The starting design is a 69-residue minibinder that sits against a nuclease-like protein from Hyphomicrobiales, using its second helix, its third helix and the long loop between them. Nothing here has been made or tested in a laboratory: the structures and the effects on binding are all predictions.

Target sequence: MILAAFLALLLATPAAAQERIHALDGDTIAVGRERIRIIGLDAPETFDARCPAEKRLGDRATAAMRQMVAQGVSIERAGAKDRYRRTLARVHFRGRDVADIMIERGLAMPYDCLAGYCPRRIDWCAKLGG

Starting design: GLSIYERYYQFFLANGLEGYADAMEEVDYDAEDGPNPYLDPDDPYADPDKRARRILRNALRALRARRAA

Computed backbone of the complex, before any changes:
């Protein structure tokens, strides 16, 4: 009677299941099929690395992002996509902007586009000496 | 039919190479839609063909290393 109805309510689905979140590289994460480009940083490439030094630092940047994502991050979507259909977002780890964390750790450089003007991408191979 | 970049994309996904597939998808967009307006148009790293060859080389190296392990 009333007890059965309350039991059915208590068995209601848990809070919305989290989509699988994983890092693709140091400035890109995936949430299911959605790709998130993290605002505020340019990380060294790992899959498209031009030189061994960039690959090594890019792998470290990717590993750091993977660790933060695995421990839990929050995603603040900006409501826009880039030309590659990636969602632009700020990402926070334990209340800190992950772009700031990555830059502080020497795993990325600041990268800000203002009013459609983007700086040159970091030439990581030149910066790192190959 | 699928472009050559889309064929590489599907091949990379089928082999568990998601990061390389996503990198190749960016090349496909640049090859189809023209230069990325957020990059310096004189940036030598913006060349889609050079990027695609680099991604493919790195992916094949990774695949060989995985099979040798």
């Amino acid at each position: 009677m009333i007890l059965a109805a309350f039991l059915a309510l208590l068995l209601a689905t848990p809070a919305a299941a989290q989509e699988r979140i994983h890092a693709l590289d140091g400035d890109t994460i995936a949430v299911g099929r959605e790709r998130i480009r993290i605002i505020g940083l340019d990380a060294p490439e790992t899959f498209d690395a031009r030189c061994p030094a960039e690959k090594r630092l890019g792998d470290r940047a990717t590993a750091a992002m993977r660790q933060m994502v695995a421990q839990g991050v929050s995603i603040e979507r900006a409501g826009a996509k880039d030309r590659y259909r990636r969602t632009l977002a700020r990402v926070h780890f334990r209340g800190r902007d992950v772009a700031d964390i990555m830059i502080e750790r020497g795993l990325a450089m600041p990268y800000d586009c203002l009013a459609g003007y983007c700086p040159r991408r970091i030439d990581w191979c030149a910066k790192l000496g190959g | 039919g699928l472009s050559i970049y889309e064929r590489y994309y599907q091949f990379f996904l089928a082999n568990g190479l998601e990061g390389y597939a996503d990198a190749m998808e960016e090349v496909d967009y640049d090859a189809e839609d023209g230069p990325n307006p957020y990059l310096d148009p004189d940036d030598p790293y913006a060349d889609p063909d050079k990027r695609a060859r680099r991604i493919l080389r790195n992916a094949l190296r990774a695949l060989r290393a995985r099979r040798a392990a």

At the near end of helix 2, binder E18 and D22 lie on the target's strands around H22, L24 and R35, while binder Y20 rests against target F47. Further along, binder E26, Y29 and D30 meet the target loop running from R83 to R86. The binder's own loop reaches target R50, C118, R120 and R121, and helix 3 gathers R51, R54 and I55 around target D48. Each mutant is built from the working design, the best found so far, and compared with it.

The first mutant is A23R/E26K. Binder A23 only grazes target F47, whereas E26 lies against target Y84 and forms a salt bridge with R86. Versus the working design, A23R/E26K is predicted to bind far worse. No reliable bound arrangement emerges. Putting a positive charge where an acid paired with arginine is a plausible cause, although the two substitutions cannot be judged separately. The starting design stays in place.

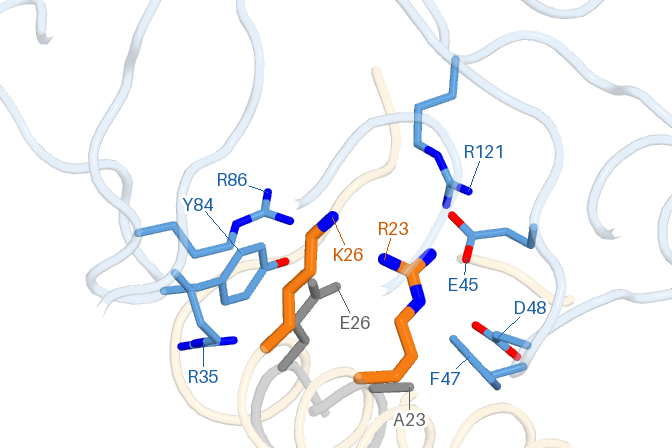
A23R/E26K laid onto the earlier pose near target F47, Y84 and R86, with old side chains in gray, new ones in orange and target residues in blue. These views use one predicted model apiece and draw its polar contacts as dashes; the text goes by what most predictions agree on, which may be fewer bonds.

Y20F removes the hydroxyl from the binder tyrosine that leans on target F47. The prediction for Y20F is affinity-enhancing. The phenylalanine keeps the same partner, and small adjustments follow elsewhere: binder P44 and Y45 pick up target R50 and E45, while binder N36 loses its hydrogen bond to target Y84. A wholly nonpolar ring may suit F47 better, since the hydroxyl had no hydrogen bond to the target to justify it. Y20F becomes the working design.

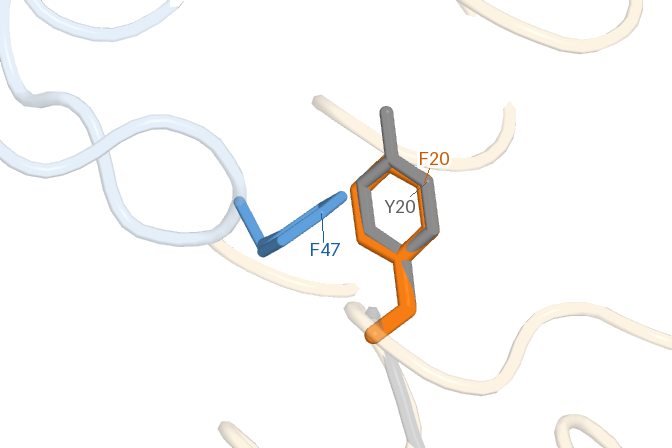
Y20F beside target F47.

D43Y changes a binder loop aspartate that forms a salt bridge with target R120. Against the working design, its computed binding is weaker. The tyrosine lies against target R121 instead. An aromatic ring can stack on arginine, but here that seems a poor exchange for a complementary charge, and D43 is kept.

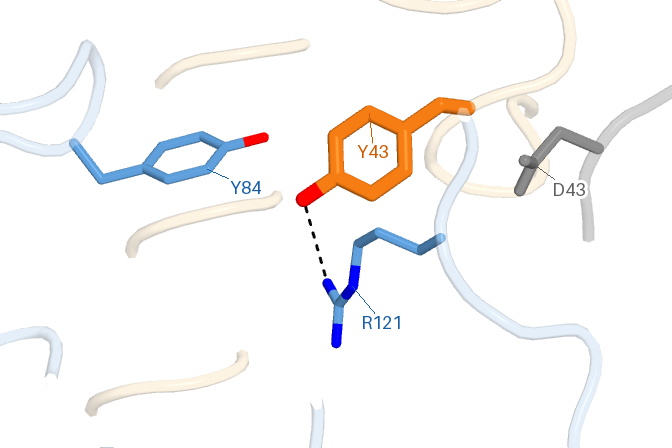
D43Y with target Y84 and R121, the old binder laid onto the new pose.

S3E/F20Y alters a binder serine with no lasting target contact and returns the hydroxyl to the ring on target F47. Versus the working design, this mutant is expected to bind worse. E3 finds no partner and Y20 still meets F47, but the binder shifts, and its E18 loses the hydrogen bond to target H22 and the contact with L24. The result agrees with the earlier preference for phenylalanine, though S3E may also contribute. Neither substitution is kept.

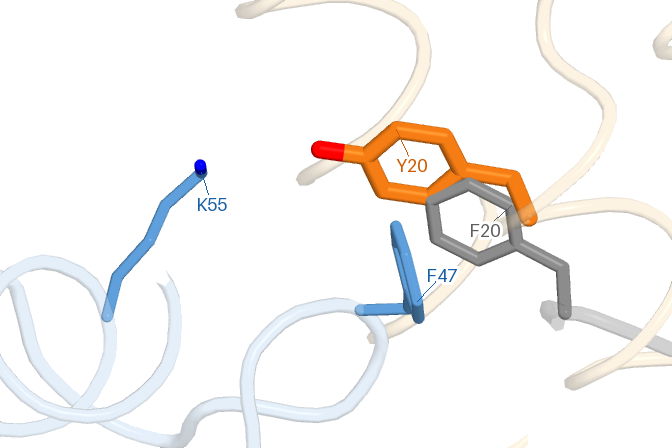
F20Y with target F47 and K55.

E18H replaces the binder glutamate that hydrogen-bonds to target H22 and lies across H22 and L24. In the prediction, E18H is roughly affinity-neutral. The histidine makes no persistent contact, and binder D22 loses its contacts with target L24 and R35 while also escaping the like charge of target D25. Those changes may offset one another, or the E18 hydrogen bond may be worth less than it looks. With no clear gain, the working design retains E18.

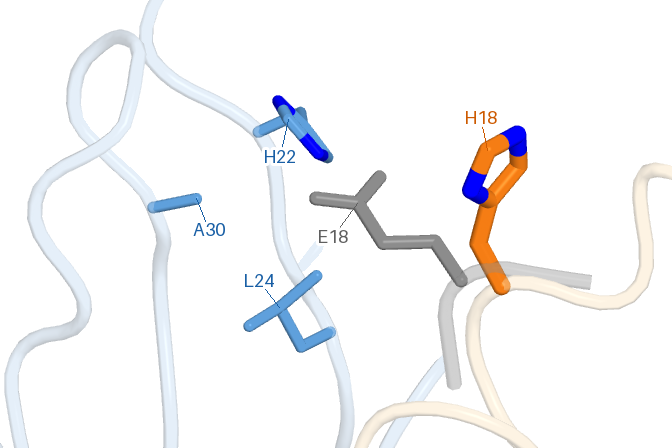
E18H near target H22, L24 and A30.

Y45D/R54S changes residues in the binder's loop and third helix. Y45 nestles among target E45, D48, R50 and R121 and hydrogen-bonds to target E54. Binder R54 touches target R50 and holds D48 through both a salt bridge and a hydrogen bond to its backbone. Compared with the working design, modelled binding is much weaker. The mutant has no dependable pose. Serine cannot reproduce the reach or charge of arginine, and aspartate brings a negative charge to an acidic neighborhood, so either could be responsible. Both are discarded.

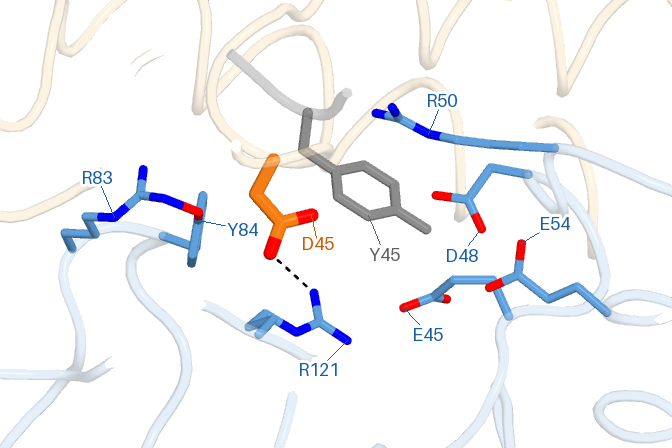
Y45D among target E45, D48, R50, E54 and R121.

F20L exchanges the binder ring on target F47 for a branched aliphatic side chain. Versus the working design, F20L is predicted to bind far worse. Leucine still touches F47, but binder G34 loses its backbone hydrogen bond to target R83, and the contacts of binder P44 with target R50 and binder Y45 with target E45 disappear. Hydrophobicity alone appears insufficient; the flat face of a ring may help seat the whole binder. F20 stays.

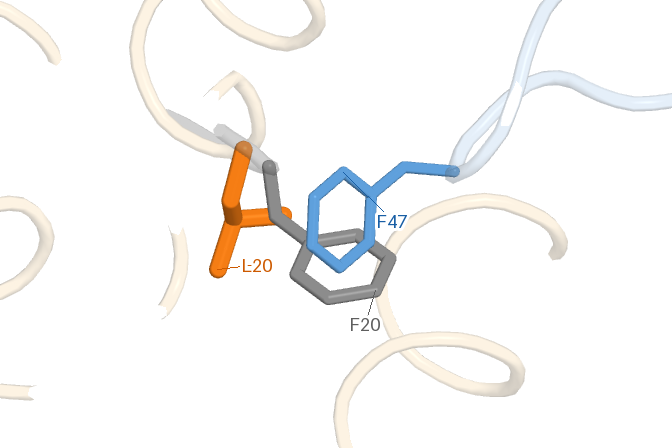
F20L beside target F47.

F20W puts a larger aromatic group in the same spot against target F47. The computed effect is affinity-reducing. Tryptophan maintains that contact, yet the same P44 and Y45 contacts go, along with the hydrogen bond from binder R54 to the backbone of target D48. The loss is smaller than with leucine, which suggests that a ring helps but that the bulkier indole fits less well. The working design is unchanged.

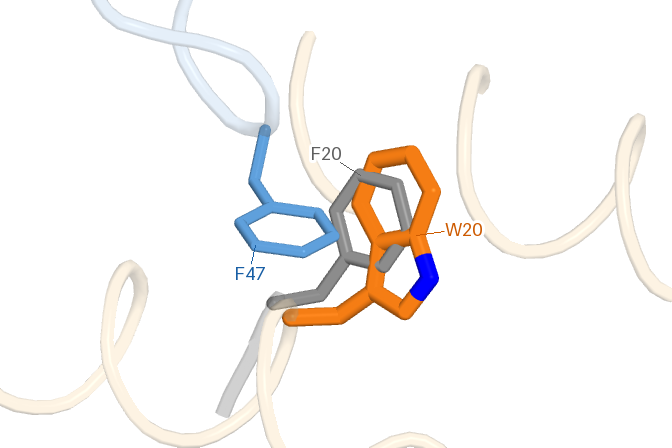
F20W beside target F47.

F20Y/E26P combines tyrosine at the target F47 contact with a replacement for binder E26, the partner of target Y84 and R86. Set against the working design, predicted binding is weaker. Y20 still reaches F47, but proline has no regular target partner, and the binder moves, taking E18 off target H22 and L24. Proline removes the salt bridge and tends to disturb a helix. However, a similar shift accompanied F20Y in the S3E mutant, so proline cannot be assigned all the blame. The pair is dropped.

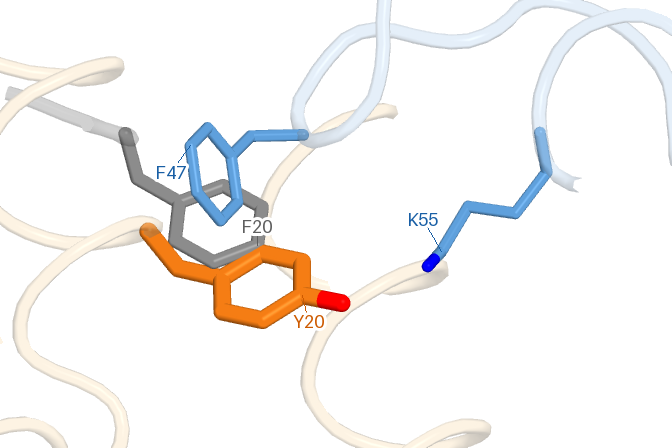
F20Y, from the F20Y/E26P mutant, with target F47 and K55.

E18D/P35D shortens the binder acid on target H22 and L24 and replaces a loop proline that has no consistent target contact. Versus the working design, the mutant is expected to bind far worse. D18 only skims H22 and L24, and D35 hardly reaches target R83. Binder D33 gains a salt bridge to R83, but G34 loses its backbone hydrogen bond there. Because E18H gave up the H22 contact at little cost, a loosened loop without its proline is a reasonable suspect, though no mutant isolates it. Neither change is carried forward.

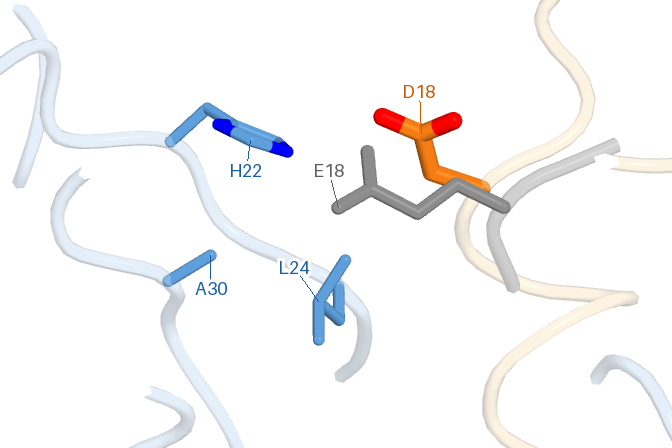
E18D near target H22, L24 and A30.

G19A adds a methyl group to a binder glycine that is only just in contact with target F47. The prediction for G19A is strongly affinity-reducing. The complex no longer settles into a credible pose. Alanine normally favors a helix, so the likely difficulty is space: helix 2 may pass too close to the target here to admit a side chain. Glycine remains.

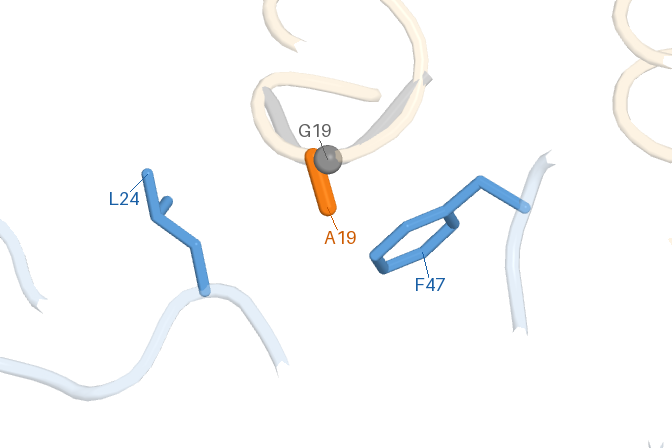
G19A laid onto the earlier pose near target L24 and F47.

D22V replaces a binder aspartate that touches target L24 and forms a salt bridge with R35, while also sitting close to the negative charge of target D25. Against the working design, computed binding is stronger. Valine rests against R35, and farther along the helix binder D33 gains a salt bridge with target R85. Relief from repulsion, together with a nonpolar surface suited to this part of the strands, probably outweighs the lost charge pair. The working design now carries Y20F/D22V.

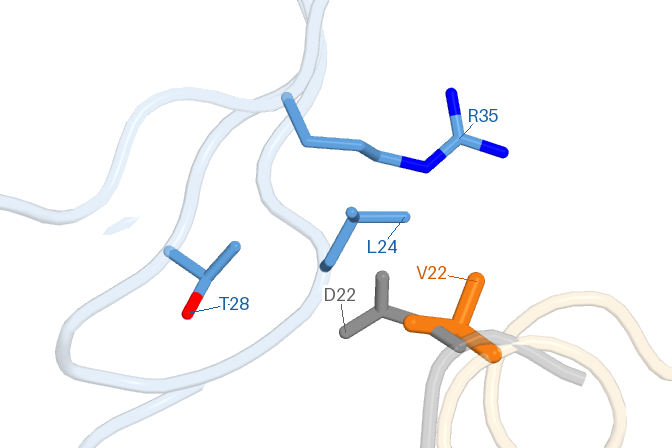
D22V with target L24, T28 and R35.

Y45K changes the binder tyrosine that now lies mainly against target R50. Versus the working design, Y45K is predicted to bind far worse. No convincing pose is found. Lysine removes the ring and puts a positive charge beside arginine. Since aspartate at this position also belonged to a poorly scoring mutant, the ring itself may matter more than the sign of the charge. Y45 is retained.

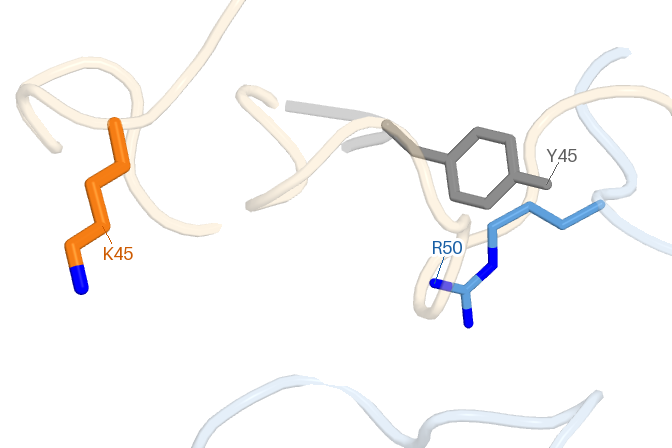
Y45K laid onto the earlier pose beside target R50.

N58Q lengthens the binder asparagine that hydrogen-bonds to the backbone of target F47 and A49. The modelled effect is affinity-reducing. Glutamine keeps the bond to A49 but not to F47, and binder R54 loses its bond to the backbone of target D48. Backbone partners offer little flexibility, so an extra methylene probably carries the amide out of its best position. N58 stays.

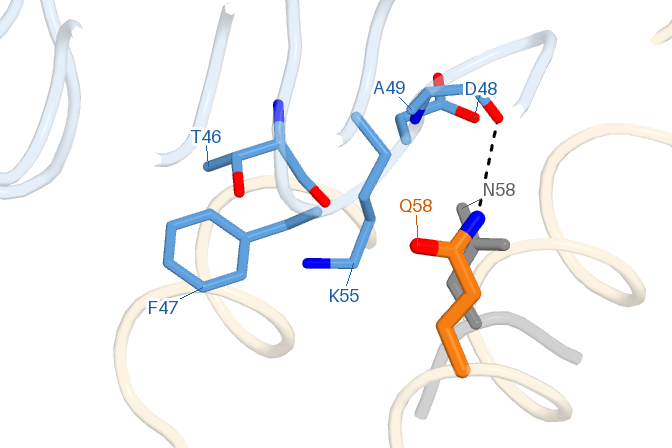
N58Q beside the target loop containing F47, D48 and A49.

D30E similarly lengthens the binder aspartate that forms a salt bridge with target R83 and both touches and hydrogen-bonds to Y84. Compared with the working design, expected binding is weaker. Glutamate preserves the Y84 interactions but loses the R83 salt bridge. The charge is unchanged, so the shorter side chain apparently places it better, and D30 is kept.

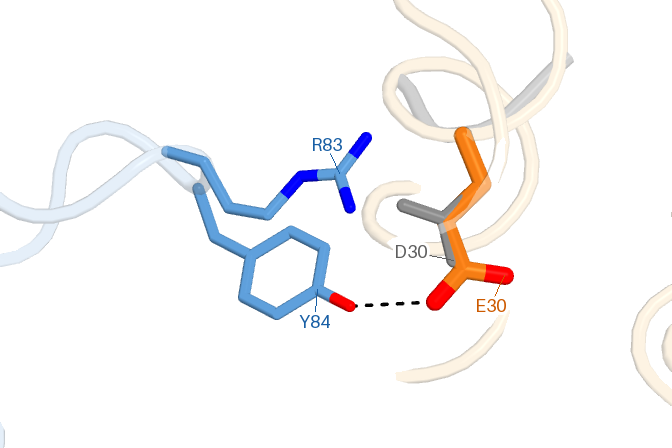
D30E with target R83 and Y84.

F20K/D33E replaces the binder ring on target F47 and extends the acid paired with target R85. Versus the working design, the mutant is predicted to bind far worse. Its placement on the target is too uncertain to read contacts from. Lysine at an aromatic contact is the likelier cause, given the other results at position 20, but D33E has not been tried alone. Both are set aside.

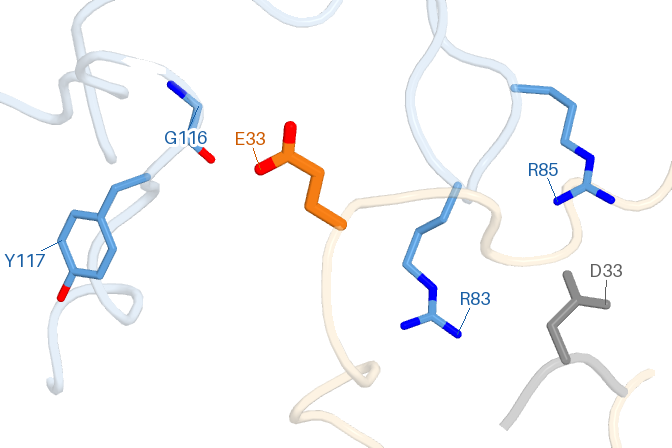
D33E laid onto the earlier pose near target R83, R85 and Y117.

F20I gives the binder a beta-branched side chain in place of the ring against target F47. The computed effect is strongly affinity-reducing. Isoleucine scarcely reaches F47. Although binder I55 now touches that ring, binder E18, D33 and N58 lose their bonds to target H22, R85 and A49, respectively. As with leucine, an aliphatic group seems unable to fill the role of phenylalanine. The working design keeps F20.

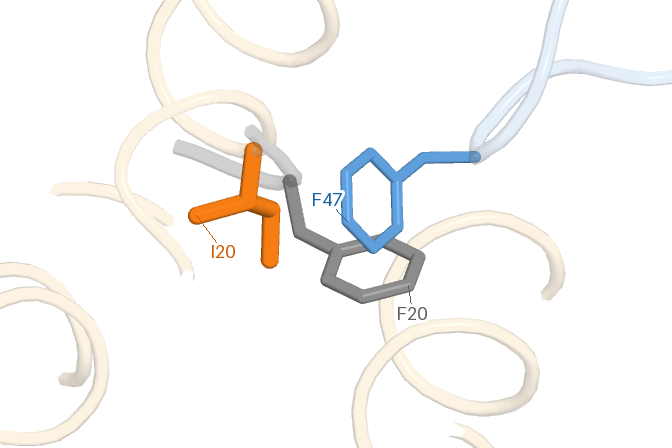
F20I beside target F47.

A23K/Y38N changes the binder alanine at the edge of target F47 and the loop tyrosine resting on target C118. Against the working design, predicted binding is stronger. K23 forms salt bridges with target D25 and E45 and lies along D48, despite the nearby positive charge of target R86. N38 keeps the C118 contact, and its backbone hydrogen-bonds to the backbone of target R121. Both changes look useful, but their shares cannot be separated. The result also suggests that a positive charge at position 23 was not in itself the trouble with A23R/E26K. Both substitutions are adopted.

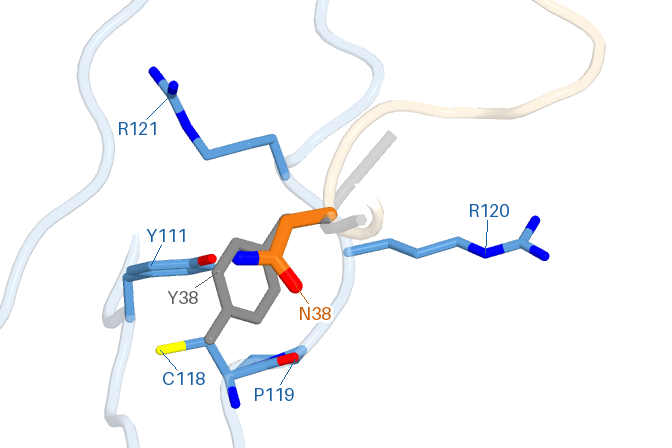
Y38N with target Y111, C118, R120 and R121.

The best design overall is Y20F/D22V/A23K/Y38N. It is predicted to bind far better than the starting design, with a confidently modelled interface in which V22 now lies on target L24 and binder E25 pairs with target R35.

Final design: GLSIYERYYQFFLANGLEGFAVKMEEVDYDAEDGPNPNLDPDDPYADPDKRARRILRNALRALRARRAA

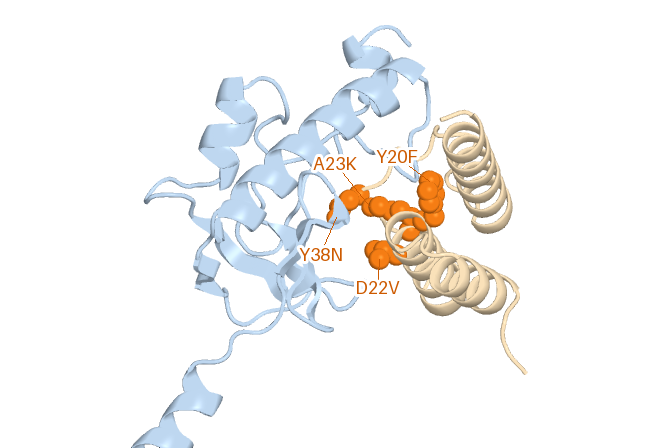
The whole final complex, with the target in pale blue, the binder in pale orange and the side chains that differ from the start as orange spheres.

For this target, the predictions favor a close fit between helix 2 and target F47, with glycine at binder position 19 and phenylalanine at 20. Position 22 does better with a small nonpolar side chain than with an acid near target D25, while the hydrogen bond from position 18 appears dispensable. Lysine at 23, reaching target D25 and E45, is favored together with asparagine at 38.

The rest of the modelled interface rests largely on matched charges and precise lengths. Binder E26, D30 and D33 face target R86, R83 and R85, and loop aspartates at 40 and 43 can pair with target R120. Binder Y45 offers a ring to target R50, binder R51 and R54 hold target D48, and the short amide of N58 fits the neighboring target backbone. The predictions argue against adding bulk at 19, using aliphatic or larger aromatic groups at 20, trading the acid at 43 for tyrosine, putting a charge in place of the ring at 45, or lengthening the side chains at 30 and 58, however conservative those last changes seem.